# Substitutions in a minibinder against ribonuclease 3

The target was the RNase III domain of ribonuclease 3 from Neisseria meningitidis serogroup A / serotype 4A: HAAIQKKLGYAFRDISLLRQALTHRSHHAKHNERFEFVGDSILNYTVARMLFDAFPKLTEGELSRLRASLVNEGVLAEMAAEMNVGDGLYLGAGELKSGGFRRPSILADAMEAMFAAVSFDAD

The starting design was a helical minibinder of 94 residues: SKEEYKELQQEAKDKFEEKFGDADLSDKKIRKEAGELVREEKKKLLLFLLSELVKSEALRNFLARFLEVAVPSLTEDQKSDFLDARVKEHFPNR

Modelled complex:
Amino acid sequence: HAAIQKKLGYAFRDISLLRQALTHRSHHAKHNERFEFVGDSILNYTVARMLFDAFPKLTEGELSRLRASLVNEGVLAEMAAEMNVGDGLYLGAGELKSGGFRRPSILADAMEAMFAAVSFDAD
Amino acid sequence: SKEEYKELQQEAKDKFEEKFGDADLSDKKIRKEAGELVREEKKKLLLFLLSELVKSEALRNFLARFLEVAVPSLTEDQKSDFLDARVKEHFPNR
Repeated sequence: HAAIQKKLGYAFRDISLLRQALTHRSHHAKHNERFEFVGDSILNYTVARMLFDAFPKLTEGELSRLRASLVNEGVLAEMAAEMNVGDGLYLGAGELKSGGFRRPSILADAMEAMFAAVSFDAD
Repeated sequence: SKEEYKELQQEAKDKFEEKFGDADLSDKKIRKEAGELVREEKKKLLLFLLSELVKSEALRNFLARFLEVAVPSLTEDQKSDFLDARVKEHFPNR
């Protein structure tokens, strides 16, 4: 995982947090889904708060639509690809055979989990 | 600070007026260039707000990289939604 930490510009104090963020449930019981839950909240809160401050005249519906245009599977998968996150994933044999390391949903979930892992470690 | 944010907002408005104040926004090429300027200036404002909101350097830097991917990835319709309602008349793509 040295390559991912270099791309992040952040060295984990507890590397097991990064390893867990990169672990799909097909691979191990200690997987990334609870990290994904936290990471989703980090991204949505932060973006919502920035939009709230940047666009004080927009309605809730307009703000929600803007947030969805920024925080979505496609954007997260694109970022994951730029960081070569797929190369670091722990996938079970079935997911690996089906090309899971390229699947946008798996990449996006791992990316969200990585936001949580950085938050836990840098605290 | 609030004052620094207001200065950034005014700079963005001045740049738009300087480049496109008298421009014919019915021209597709001019409209695209104006939209690109507005998108870049709004991205700068968001990055400033992020730096005020998130104190952890590691998390802030990671979130900033996210924004550098998210904002350029907007479609033309999403770019229009990204703008304040007051500037929609300069980017008339419904």

The site on the target was mostly helical, with nonpolar residues such as Met50, Phe55, Leu70 and Phe115 alongside charged ones such as Asp53, Glu78 and Glu82. The binder met it mainly through helices 2 and 3, with some contact from helix 4.

All structures here were predicted, and each outcome was computed from their interfaces, not measured. Every variant was made from the working design, meaning the best so far, and replaced it only if predicted affinity increased.

## Phenylalanine 62 to valine

Binder Phe62, on helix 3, sat among target Leu8, Met79, Met83, Met111, Met114, Phe115 and Val118. With valine in its place, predicted affinity decreased. Val62 reached only Leu8 and Phe115 of that group, so it probably left much of a hydrophobic pocket empty.

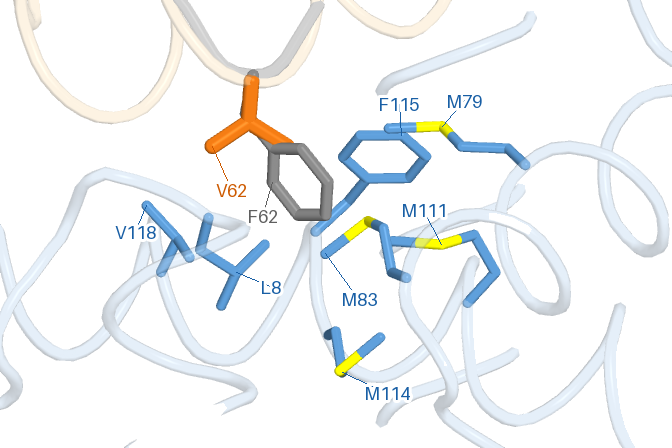
Phenylalanine 62 (gray) to valine (orange), with target Leu8, Met79, Phe115 and their neighbors in blue. The close-ups each come from a single predicted structure, whose polar contacts are dashed; the description keeps to bonds found in a majority of the models.

## Phenylalanine 62 to leucine

The same pocket-filling ring was next exchanged for leucine, which also lowered predicted affinity. Leu62 kept target Leu8, Met79, Phe115 and Val118 but missed Met83, Met111 and Met114. Together, the two variants suggested that this pocket needed the reach of the ring as well as nonpolar character.

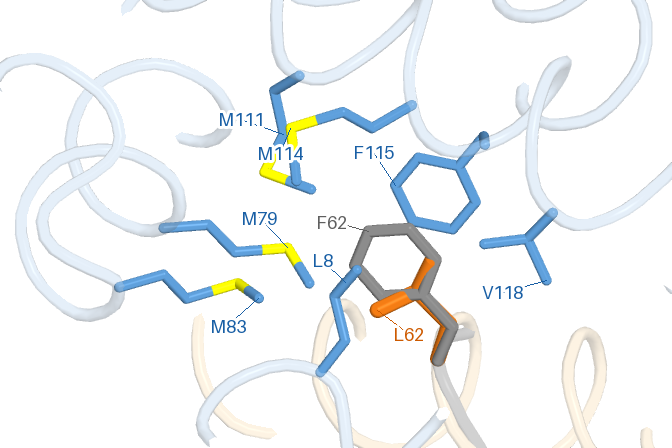
Phenylalanine 62 to leucine, among target residues including Met83, Met111 and Met114.

## Serine 73 to phenylalanine

Binder Ser73, at the end of helix 3, formed a hydrogen bond with target Glu78. Phenylalanine left predicted affinity about the same. The ring lay against target Val75 and Glu78, and this packing may have offset the lost bond.

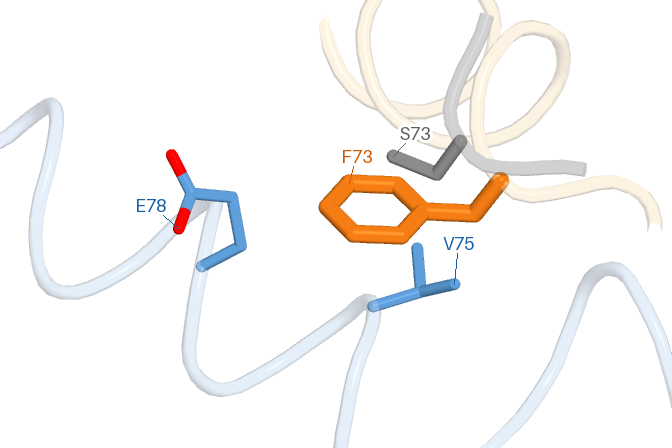
Serine 73 to phenylalanine, beside target Val75 and Glu78.

## Tyrosine 5 to leucine

On helix 1, binder Tyr5 only grazed target Asp53 and Ala54. Leucine was expected neither to help nor to hurt. It still brushed Asp53, consistent with a peripheral position where neither side chain contributed much.

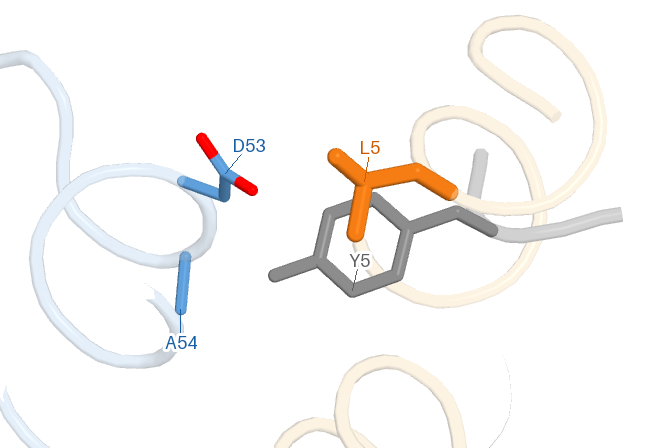
Tyrosine 5 to leucine, near target Asp53 and Ala54.

## Valine 69 to histidine

Binder Val69, on helix 3, rested against target Glu78 and Met79. The substitution to histidine was expected to hurt. His69 kept both contacts and added hydrogen bonds to target Glu82 and the Met79 backbone, while binder Arg65 and Ser73 lost theirs. The cost of partly burying a larger, polar ring may have outweighed the new bonds.

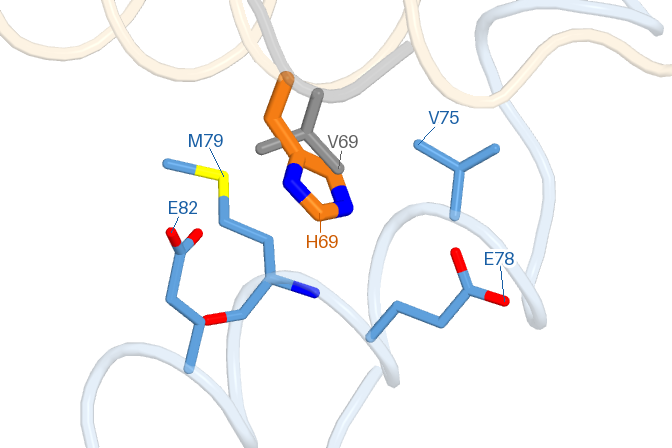
Valine 69 to histidine, with target Val75, Glu78, Met79 and Glu82.

## Leucine 50 to isoleucine

Binder Leu50, on helix 2, touched target Met50. Changing it to its isomer isoleucine decreased predicted affinity sharply. The complex could no longer be modelled reliably, so contacts offered no explanation. Isoleucine branches closer to the backbone, which may have disturbed packing around this helix.

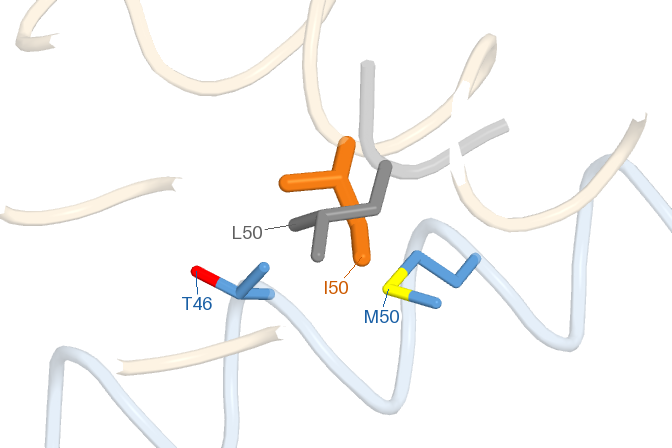
Leucine 50 to isoleucine, near target Thr46 and Met50.

## Alanine 85 to leucine

On helix 4, binder Ala85 made glancing contact with target Leu58. Predicted affinity fell with leucine. The larger side chain found no consistent partner on the target, and contacts shifted on three binder helices, perhaps because the added bulk changed how the binder sat.

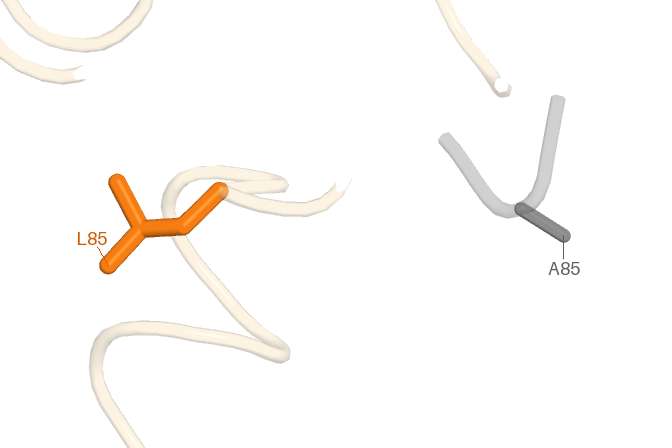
Alanine 85 to leucine, with the previous binder overlaid on the new pose.

## Phenylalanine 82 to methionine

Binder Phe82, also on helix 4, bridged target Phe55 and Leu66. Methionine here was expected to hurt binding. It retained only the Leu66 contact, suggesting that a flexible chain covered this nonpolar patch less well than a broad ring.

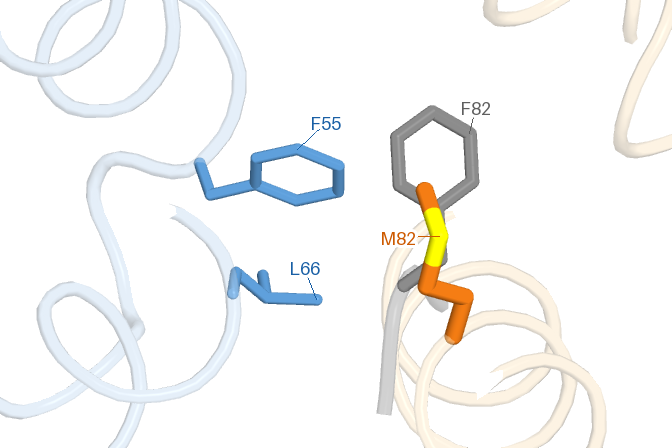
Phenylalanine 82 to methionine, with target Phe55 and Leu66.

## Alanine 58 to asparagine

Near the start of helix 3, binder Ala58 lay against target Tyr10. Asparagine brought a large decrease in predicted affinity. No trustworthy arrangement of the two chains emerged, leaving the cause uncertain. There may have been little room for a polar amide, and asparagine also favors helices less than alanine does.

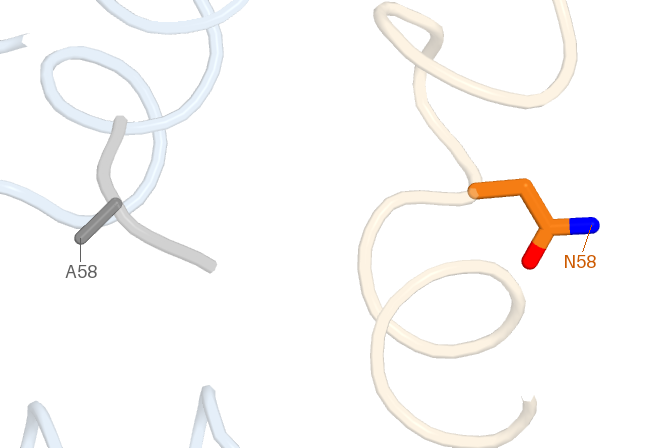
Alanine 58 to asparagine, with the previous binder superimposed on the new pose.

## Proline 72 to arginine

Binder Pro72, late in helix 3, had no lasting contact with the target. When it became arginine, predicted affinity increased, and this variant became the working design. Arg72 formed salt bridges with target Glu78 and Glu82. Matching that acidic pair was the likely benefit, although removing a proline may also have steadied the helix.

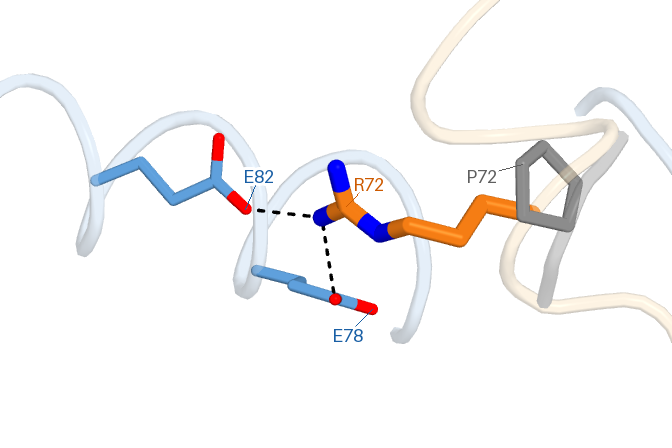
Proline 72 to arginine, with target Glu78 and Glu82.

## Leucine 63 to methionine

Binder Leu63, on helix 3, contacted target Phe115. The methionine variant had lower predicted affinity than the new working design. Met63 kept that contact and also reached target Leu43 and Thr46, so its contacts did not explain the decrease. Holding a more flexible side chain in place may have carried a cost.

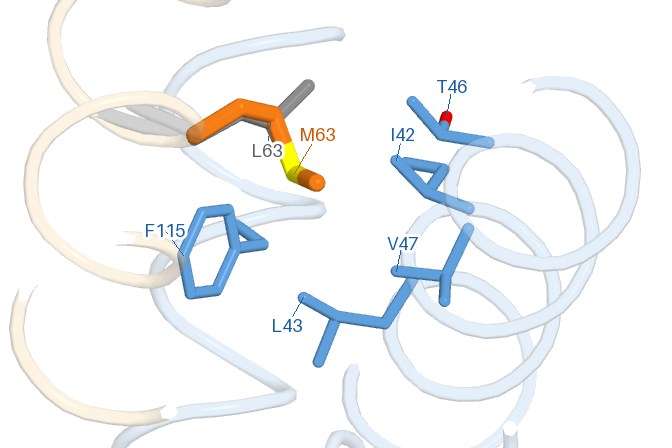
Leucine 63 to methionine, near target Leu43, Thr46 and Phe115.

## Arginine 65 to lysine

From helix 3, binder Arg65 hydrogen-bonded to the backbone of target Lys7 and leaned on target Met79 and Met83. Lysine made no appreciable difference to predicted affinity. It only skimmed target Lys7, Leu8 and Met79, which suggested that the arginine's interactions added little overall.

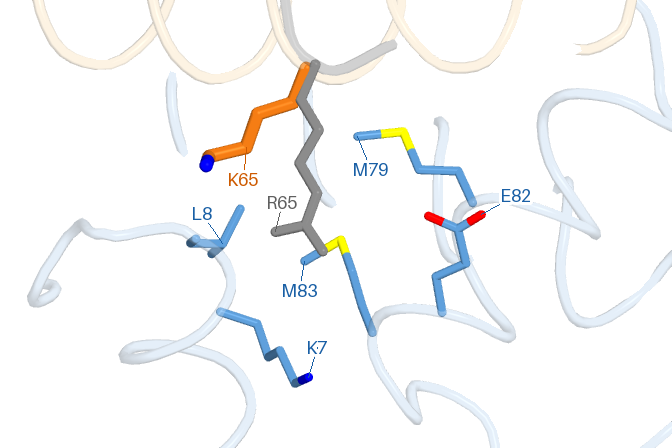
Arginine 65 to lysine, with target Lys7, Leu8, Met79 and Met83.

## Valine 71 to phenylalanine

Binder Val71, on helix 3, scarcely reached target Leu70. Phenylalanine was expected to help, and it joined Arg72 in the working design. The ring packed against Leu70, and binder Leu67 regained a contact with target Met50 that had lapsed when Arg72 was introduced. The larger side chain probably closed a gap over nonpolar surface.

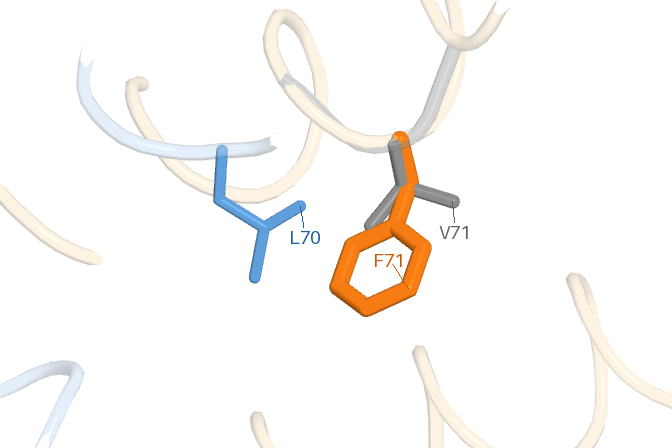
Valine 71 to phenylalanine, beside target Leu70.

## Lysine 42 to valine

On helix 2, binder Lys42 lay against Phe55 in a target loop. Predicted affinity rose with valine, and the substitution was carried forward. Val42 kept the same partner, while binder Glu89 gained contact with target Phe55 and a backbone hydrogen bond to target Lys57. An uncharged, nonpolar neighbor plausibly suited the aromatic ring better.

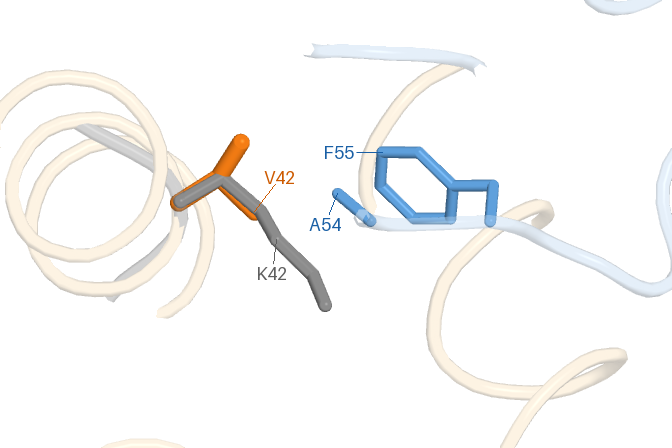
Lysine 42 to valine, near target Ala54 and Phe55.

## Valine 42 to phenylalanine

The binder's new Val42, touching target Phe55, was then enlarged to phenylalanine. Predicted affinity held roughly level, so valine stayed. Phe42 also met target Phe55, but binder Phe82 lost its contact with that ring. Nonpolar character seemed to matter more than size at position 42.

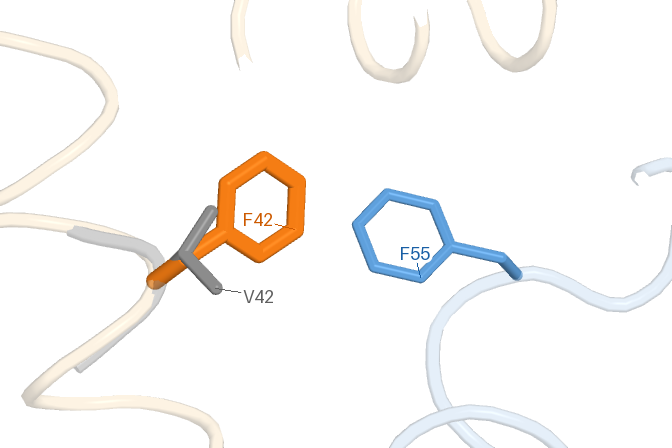
Valine 42 to phenylalanine, beside target Phe55.

## Arginine 65 to phenylalanine

In the working design, binder Arg65 still bonded to the backbone of target Lys7. With phenylalanine, predicted affinity was essentially unchanged, and arginine was retained. Phe65 traded the hydrogen bond for packing against target Met79 and Met83. Like the lysine variant, this pointed to a tolerant position.

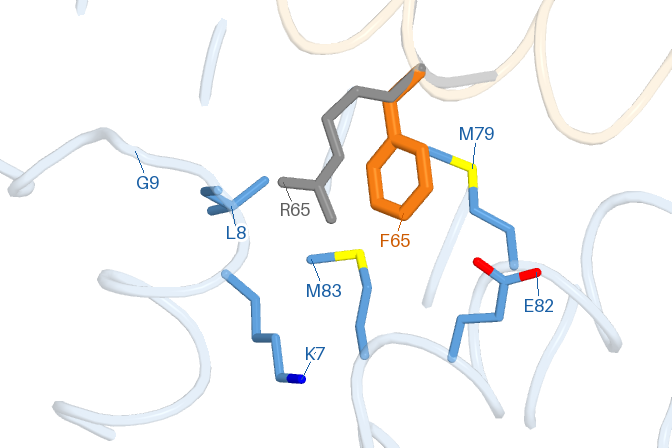
Arginine 65 to phenylalanine, near target Lys7, Met79 and Met83.

## The final design and what the predictions favored

The best design combined proline 72 to arginine, valine 71 to phenylalanine and lysine 42 to valine: SKEEYKELQQEAKDKFEEKFGDADLSDKKIRKEAGELVREEVKKLLLFLLSELVKSEALRNFLARFLEVAFRSLTEDQKSDFLDARVKEHFPNR

Its predicted affinity was far higher than that of the starting design, and its interface was modelled with confidence. Helix 4, though unchanged in sequence, made broader contact, including salt bridges from binder Asp81 to target Arg65 and from binder Lys88 to target Glu62.

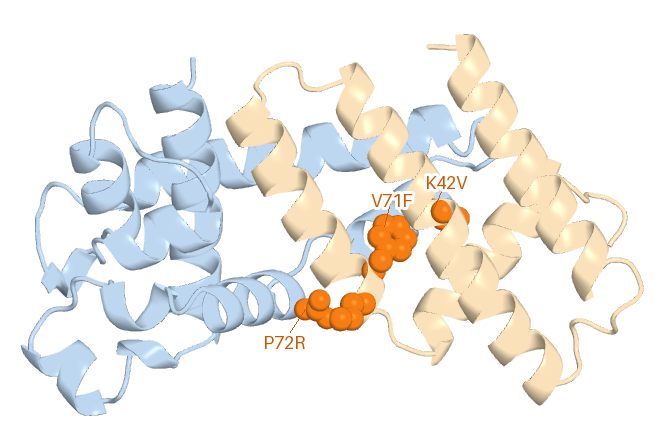
The final complex, with the target in pale blue, the binder in pale orange and the substituted side chains as orange spheres.

The predictions favored a largely hydrophobic binding face centered on helix 3. Binder Phe62 filled the target's methionine-rich pocket, and binder Phe66, which was never varied, packed extensively beside it. Aromatic rings were also preferred at binder position 71, against target Leu70, and position 82, against target Phe55 and Leu66. Around this core, the models favored a nonpolar residue at binder position 42 and arginine at 72, opposite target Glu78 and Glu82. Binder positions 5, 65 and 73 tolerated the substitutions tried.

Elsewhere on the binder, the predictions favored keeping leucine at 50 and 63, valine at 69 and alanine at 58 and 85. They argued against giving up the rings at 62 and 82, and most strongly against isoleucine at 50 and asparagine at 58.